Side-chain chemistry at a nanobody interface with MelC1

The site on MelC1, a tyrosinase co-factor from Micromonosporaceae, posed a mixed chemical problem. It consisted mostly of loops, in which hydrophobic side chains lay among glycines and acidic residues, so a binder had to cover greasy surface without stranding polar groups away from water. All structures and binding outcomes described here were computational predictions, and none came from an assay.

Target sequence: MTAPDAPEEAAPAPQTAAEAPPAPTTDIVAGQGGVMTDEVGVVTGDLTLRSELSGSEVVVRVQYKDADEWYTVTGAKATLRDPADVDAVHTVAVGILNRPED

Starting nanobody: QVQLVETGGGLVQPGGSLRLSCTASGFTFSKHLMHWVRQAPGKGLEWLSGINGKGSRLFYADSVKGRFTISRDNAKNTLYLQMNSLQPDDTAVYFCAKYEEGGRPFIDTYWGQGTQVTVSS

In silico complex, binder last:
Amino acid sequence: MTAPDAPEEAAPAPQTAAEAPPAPTTDIVAGQGGVMTDEVGVVTGDLTLRSELSGSEVVVRVQYKDADEWYTVTGAKATLRDPADVDAVHTVAVGILNRPED
Amino acid sequence: QVQLVETGGGLVQPGGSLRLSCTASGFTFSKHLMHWVRQAPGKGLEWLSGINGKGSRLFYADSVKGRFTISRDNAKNTLYLQMNSLQPDDTAVYFCAKYEEGGRPFIDTYWGQGTQVTVSS
């Protein structure tokens, strides 16, 4: 009878650290007007937007829903004076990109 | 089944022009955004241009904007790329592409066989 109770500690536990607040993330549907990305060009269909803050810089990313790869929405970057404004950037990005008419 | 067939490649001198064509079958061509993508020798895939199903929205990478023109003829199920002012750095295999809805671009993409474009003096 196997005994799977041997707890292999991962490396020393001190690698746990406080994480930044989660980036705002919203599923959208992009029609034929699509979402232009730097890496793969225009994408359409069921997508997920995520607004990522690094220091004072926000960048809006997009993936196909439930995929692993994120792409950079072309031109969707800004410097924030207040990190809390990432939520406002995200709301505007969703409003523009979610289901644009062709 | 989706089929894409590119034609129109060849050898041209710097400053020259070529027009690529891509004939599509196996799907409703007019309902799908279509792409041109190239792969230079020893390099990865580079997205160049896209056009929506109606042909009312045109998209270009900065590297080709102003020199390349994408178009489509939905009655002929054909996608075009007019390439002007070609330079040696434009040497590549050029692919017509249809992204799989919900898939990952380049990985889950329907490709043609590609057509070689060589710009050399």
């Amino acid at each position: 009878m196997t005994a799977p109770d041997a707890p292999e500690e991962a490396a020393p536990a001190p690698q746990t650290a406080a994480e930044a607040p989660p980036a705002p993330t919203t599923d959208i549907v992009a029609g034929q007007g699509g979402v232009m990305t730097d890496e793969v060009g225009v994408v359409t269909g069921d997508l997920t937007l995520r607004s990522e803050l690094s220091g004072s810089e926000v960048v809006v990313r997009v993936q196909y829903k439930d995929a692993d790869e994120w792409y950079t929405v072309t031109g969707a970057k800004a410097t924030l004076r207040d990190p809390a404004d990432v939520d406002a950037v995200h709301t505007v990005a969703v409003g523009i990109l979610n289901r644009p008419e062709d | 089944q989706v089929q894409l067939v590119e034609t129109g490649g060849g050898l041209v001198q710097p400053g020259g022009s070529l027009r690529l064509s891509c004939t599509a079958s196996g799907f409703t061509f007019s309902k799908h955004l279509m792409h041109w993508v190239r792969q230079a020798p020893g390099k990865g895939l580079e997205w160049l241009s896209g056009i929506n199903g109606k042909g009312s929205r045109l998209f270009y990478a900065d590297s080709v904007k102003g020199r390349f023109t994408i178009s489509r003829d939905n009655a002929k199920n054909t996608l075009y790329l007019q390439m002007n002012s070609l330079q040696p750095d434009d040497t590549a295999v050029y692919f017509c592409a249809k992204y799989e809805e919900g898939g990952r671009p380049f990985i889950d993409t329907y490709w043609g066989q590609g057509t070689q474009v060589t710009v050399s003096s």

Residues were numbered sequentially along each chain, without an antibody numbering scheme. Every edit was made in the binder, and each mutant was compared with the parent sequence, meaning the best design at that point.

H35Y/S56A changed a CDR1 histidine that rested against target V42 and a CDR2 serine with no steady target contact. The mutant was classified as affinity-reducing in the prediction and was dropped. No reliable pose emerged, though the larger tyrosine may have been hard to fit beside V42.

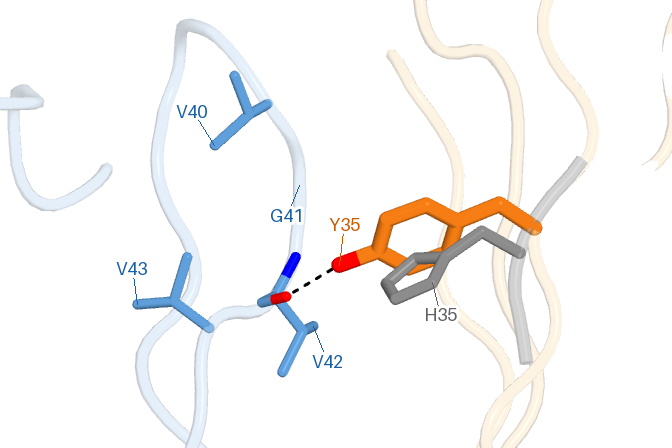
H35Y is shown near target V40, G41, V42 and V43, with the old side chain gray, the new one orange and target residues blue. Each close-up shows one of several predicted models, with close polar atoms joined by dashes; the text goes by what most predictions agree on, which may be fewer bonds.

G53Y/P105T replaced a CDR2 glycine that grazed target Q32 and a CDR3 proline nestled against target V40, Y64 and Y71. The predicted outcome for binding was a large decline, and the parent sequence stayed. The mutant could not be placed with confidence. Threonine would lack proline's nonpolar ring and backbone restraint, but the added bulk at position 53 could also have hurt.

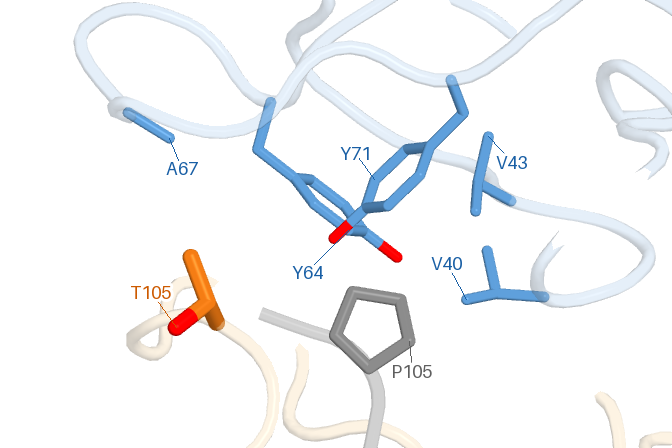
P105T is laid onto the earlier design's pose, near target V40, Y64 and Y71.

L33W/R104K altered a CDR1 leucine touching target V42 and a CDR3 arginine lying against target E69. On the modelled target, the pair was a probable wash and was not kept. In a shifted pose, W33 contacted target M36 and V42 and hydrogen-bonded to the Q32 backbone, while binder R57 gained a hydrogen bond to the target G33 backbone. K104 only brushed target Y64, so gains on one side may have offset the lost E69 contact.

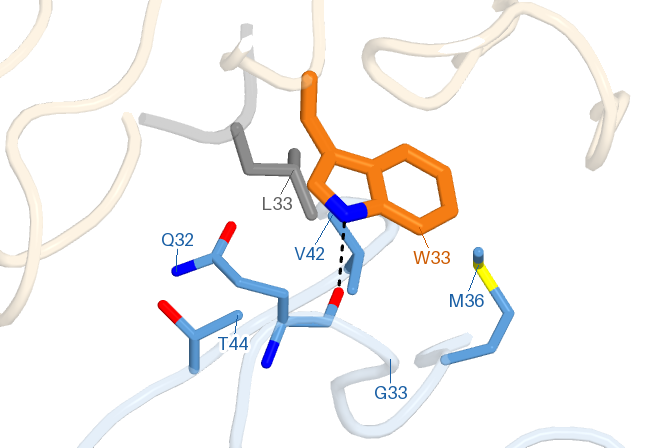
L33W is shown with target Q32, G33, M36 and V42.

F59W/G103F enlarged a CDR2 phenylalanine seated on target M36 and V42 and a CDR3 glycine just within reach of target Y64. This mutant looked like an improvement in predicted binding and became the parent sequence. The pose shifted, and W59 kept the old contacts while extending to target Q32 and G33. Binder N52 gained a hydrogen bond to target Q32, and binder Y99 settled against target V40. F103 still only grazed Y64, making the broader tryptophan ring the likelier explanation, although neither edit was tested alone.

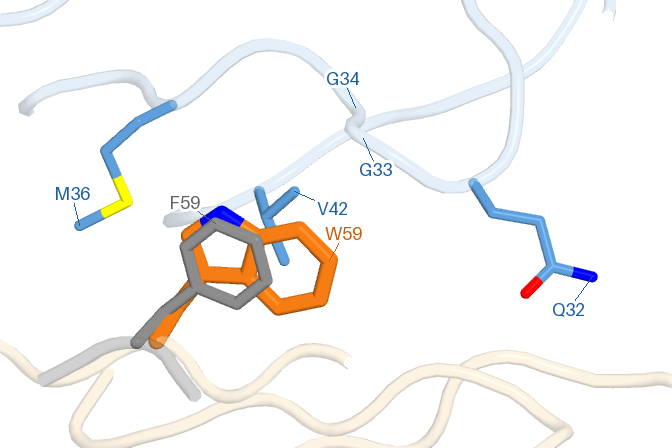
F59W is shown with target Q32, G33, M36 and V42.

R57L/P105K exchanged a CDR2 arginine that skimmed target Q32 and G33, along with the proline on target V40, Y64 and Y71. Checked in silico, it looked like a major downgrade and was discarded. The binder moved, with L57 against target Q32 and K105 against target D68. The hydrogen bond from binder N52 to Q32 disappeared, as did the contact between binder R104 and target E69. A charged, flexible lysine probably suited the proline's hydrophobic seat poorly.

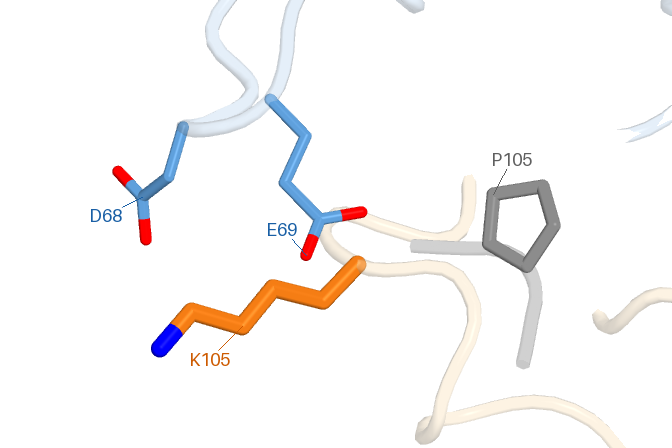
P105K is shown near target D68 and E69, with the old binder laid onto the new pose.

R104N/P105I changed the arginine on target E69 and the neighboring proline on target V40, Y64 and Y71. Put simply, the binder was predicted to stick far less tightly, and the edits were rejected. No dependable pose was found. Since isoleucine is nonpolar, greasiness alone may not have replaced the proline's shape, though losing the arginine clouded that inference.

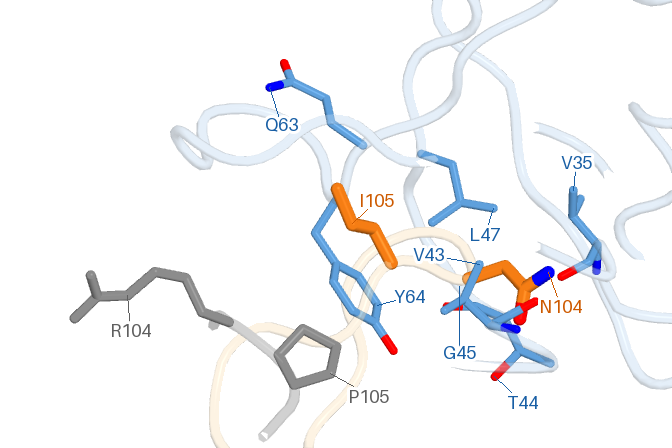
R104N/P105I is laid onto the earlier design's pose, with target V43, T44, G45 and Y64 among the residues drawn.

Y99S/I107R fell within CDR3. The tyrosine had hydrogen-bonded to the target V40 backbone and leaned on V40 and V43, while the isoleucine had scarcely reached target E69. The computed classification was affinity-reducing, so the parent sequence stood. Neither new residue held a steady contact in the shifted pose, and binder H35, R104 and P105 lost their packing against target V42, E69 and V40, respectively. Serine kept a hydroxyl but presumably lacked the reach and surface of tyrosine.

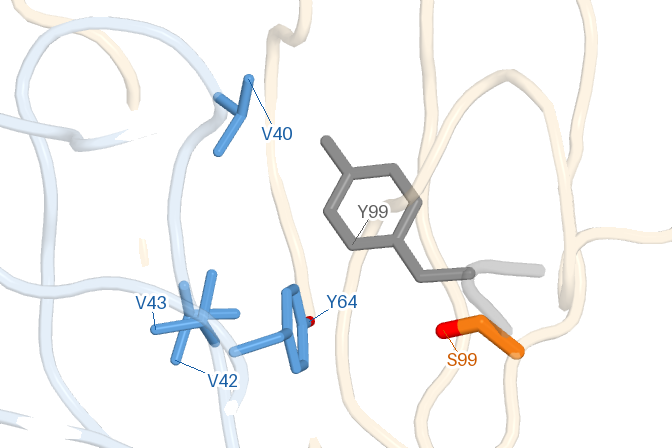
Y99S is shown with target V40, V42, V43 and Y64.

F106Y/I107A added a hydroxyl to a CDR3 phenylalanine resting on target V40 and trimmed the isoleucine near target E69. The predicted outcome for binding was an improvement, and both edits entered the parent sequence. Y106 retained the V40 contact and hydrogen-bonded to the target E39 backbone, A107 made no steady contact, and binder Y99 gained packing against target Y64. Satisfying a backbone polar group while keeping the ring contact plausibly helped, though the smaller alanine may also have let the loop settle.

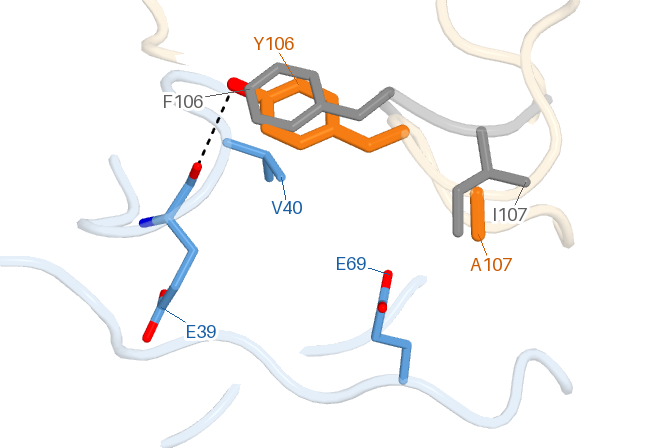
F106Y/I107A is shown with target E39, V40 and E69.

Y99N/Y106F replaced the tyrosines bonded to the backbone of target V40 and E39, respectively. Both had lain against V40, and Y99 also against V43 and Y64. On the modelled target, this was a probable severe impairment, and it was set aside. There was no trustworthy pose, but removing both hydroxyls and one ring could have loosened the hold on that target loop.

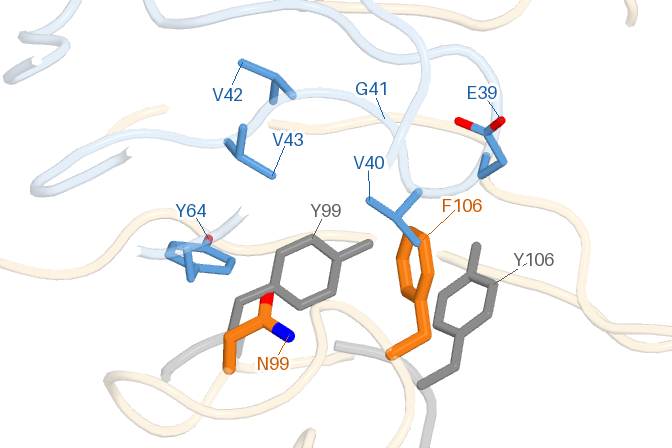
Y99N/Y106F is laid onto the earlier design's pose, near target E39, V40, V43 and Y64.

W59F/Y99R changed the tryptophan, by then on target G33 and V42, and the tyrosine engaging target V40, V43 and Y64. Frankly, the mutant looked like a long step backward in the prediction and went no further. Its placement was uncertain. Arginine could donate hydrogen bonds, but would probably have paid for bringing a charge among the valines, and the smaller ring at position 59 may have added to the loss.

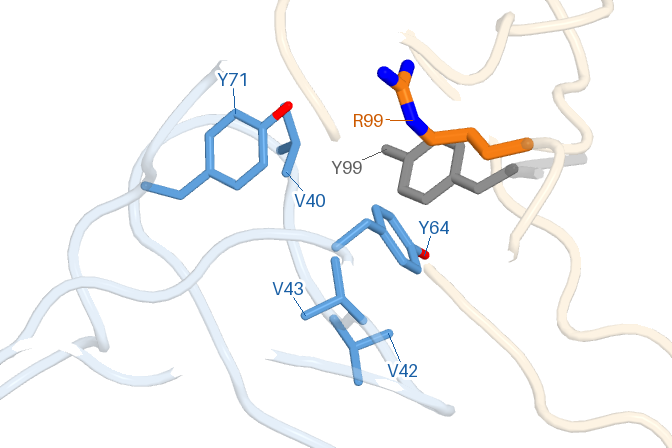
Y99R is laid onto the earlier design's pose, near target V40, V43, Y64 and Y71.

R57G/E101M removed an arginine at the fringe of target Q32, G33 and D102 and replaced a CDR3 glutamate. That glutamate had contacted target G45 and Y64 and hydrogen-bonded to the D46 backbone, despite sitting near D46's negative charge. The in silico check indicated a steep downgrade, so neither edit was kept. No convincing pose resulted. Losing the hydrogen bond may have outweighed any relief of repulsion, or glycine may have made CDR2 too flexible.

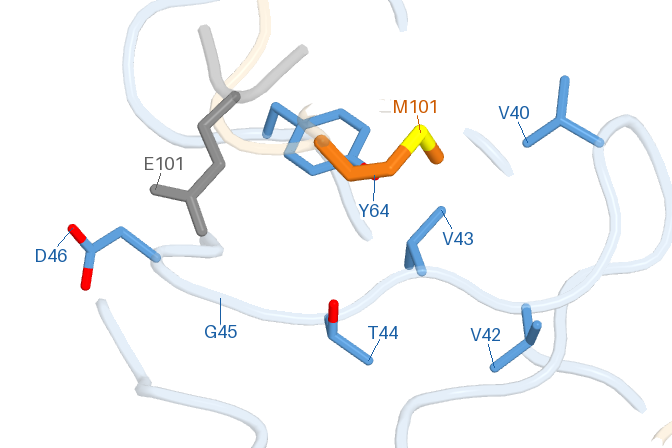
E101M is laid onto the earlier design's pose, near target G45, D46 and Y64.

E100A/Y106W altered a CDR3 glutamate that brushed target Y64 and the tyrosine engaging target V40 and the E39 backbone. In short, this binder was expected to stick much less tightly and was dropped. The complex could not be modelled reliably. Tryptophan may have been too bulky and unable to reproduce the hydroxyl's bond, though E100 could also have supported the loop's shape.

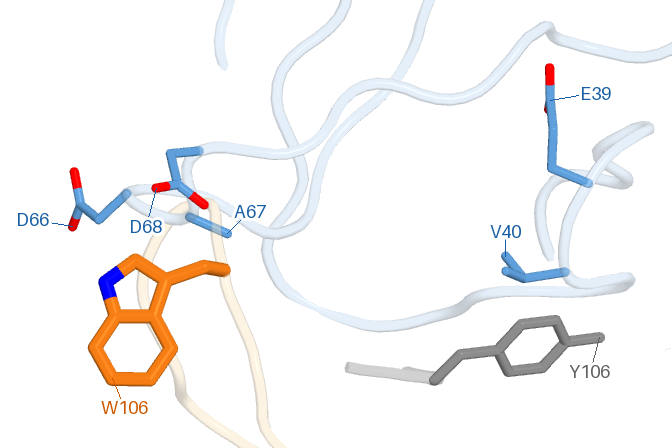
Y106W is laid onto the earlier design's pose, near target E39, V40, A67 and D68.

N52S/S56A shortened two CDR2 residues, an asparagine by then only grazing target Q32 and a serine without a steady contact. The predicted classification was affinity-neutral, and the parent sequence was retained. Neither replacement engaged the target steadily, suggesting that these side chains were peripheral.

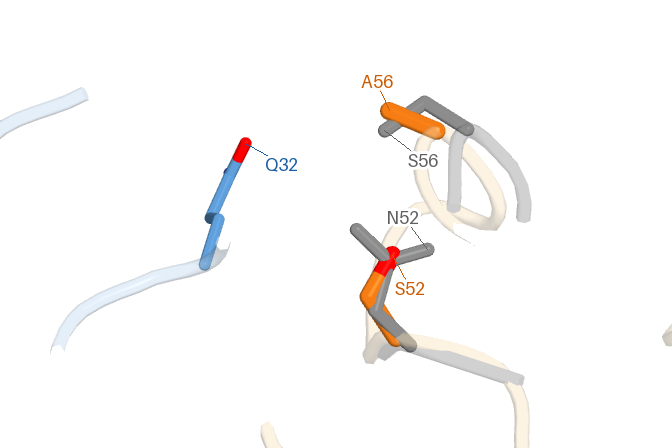
N52S/S56A is shown with target Q32.

W59F/Y106F restored the starting phenylalanines in place of the tryptophan on target G33 and V42 and the tyrosine on target E39 and V40. The computed outcome for binding was a decline, so the reversions were not adopted. F59 contacted target G33, M36 and V42. F106 stayed on V40 without the E39 hydrogen bond, and binder Y99 lost its packing against V40. This supported a role for the hydroxyl, without separating it from the tryptophan's contribution.

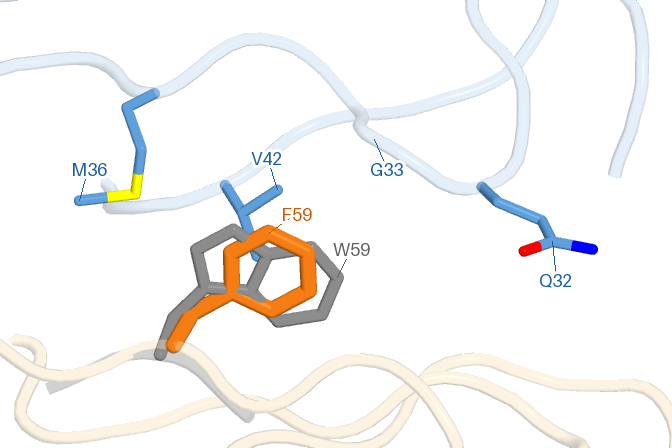
W59F is shown with target Q32, G33, M36 and V42.

N52D/Y106M put a charge on the residue skimming target Q32 and replaced the tyrosine on target V40 and the E39 backbone. Against the modelled target, it was a probable large impairment and was discarded. In a shifted pose, M106 lay against target V40 and Y71 and hydrogen-bonded through its backbone to E69, while binder W59 reached target M36. However, binder Y99 lost target V43 and Y64, and binder E101 lost target G45. The new contacts apparently failed to compensate for the disturbed CDR3.

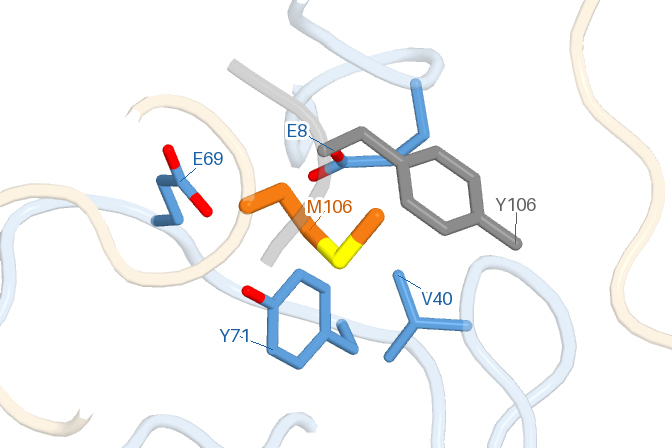
Y106M is shown near target V40, E69 and Y71, with the old binder laid onto the new pose.

Y99N/F103Y changed the tyrosine on target V40, V43 and Y64 and a CDR3 phenylalanine lightly touching target Y64 and A67. Honestly, the mutant looked like a big step backward in predicted binding, and it was rejected. It gave no reliable pose. Losing the ring and backbone bond of Y99 seemed a likelier cause than adding a hydroxyl at the interface's edge.

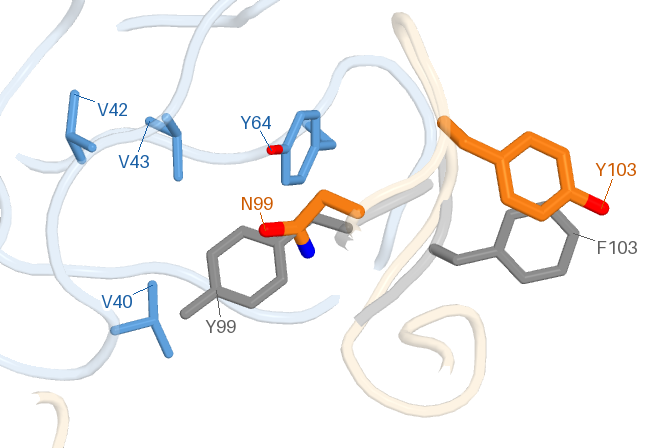
Y99N/F103Y is laid onto the earlier design's pose, near target V40, V42, V43 and Y64.

The best design overall carried F59W/G103F/F106Y/I107A. It was predicted to bind far better than the starting nanobody, with moderate confidence in its modelled interface.

Final sequence: QVQLVETGGGLVQPGGSLRLSCTASGFTFSKHLMHWVRQAPGKGLEWLSGINGKGSRLWYADSVKGRFTISRDNAKNTLYLQMNSLQPDDTAVYFCAKYEEGFRPYADTYWGQGTQVTVSS

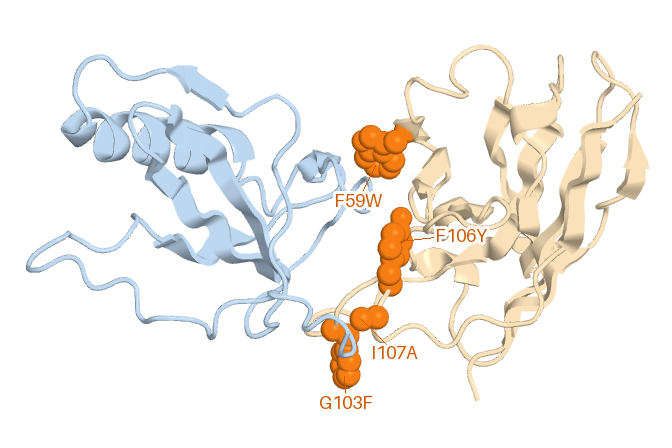
The final complex is shown with the target pale blue, the binder pale orange and the side chains changed by F59W/G103F/F106Y/I107A as orange spheres.

The predictions favored a binder that covered the target's valine-rich loop with rings and hydrogen-bonded to its backbone. In CDR3, that meant tyrosines at 99 and 106 around target E39 and V40, and proline at 105 against target V40, Y64 and Y71. Alongside them, binder E101 reached the target D46 backbone and binder R104 lay on target E69. A broad aromatic at 59 covered target G33 and V42, supported by binder L33 and H35 on V42 and framework W47 on target M36, V40 and G41. Binder positions 52 and 56 tolerated small neutral residues, and direct contacts did not explain any benefit from F103 or A107.

Because edits always came in pairs, each positional preference remained an inference. Within that limit, the predictions argued against small or charged replacements for Y99, giving up P105, and exchanging Y106 for a hydrophobic residue without its hydroxyl. On thinner evidence, they also disfavored enlarging H35 or removing the carboxylate of E101 merely because it sat near another acid.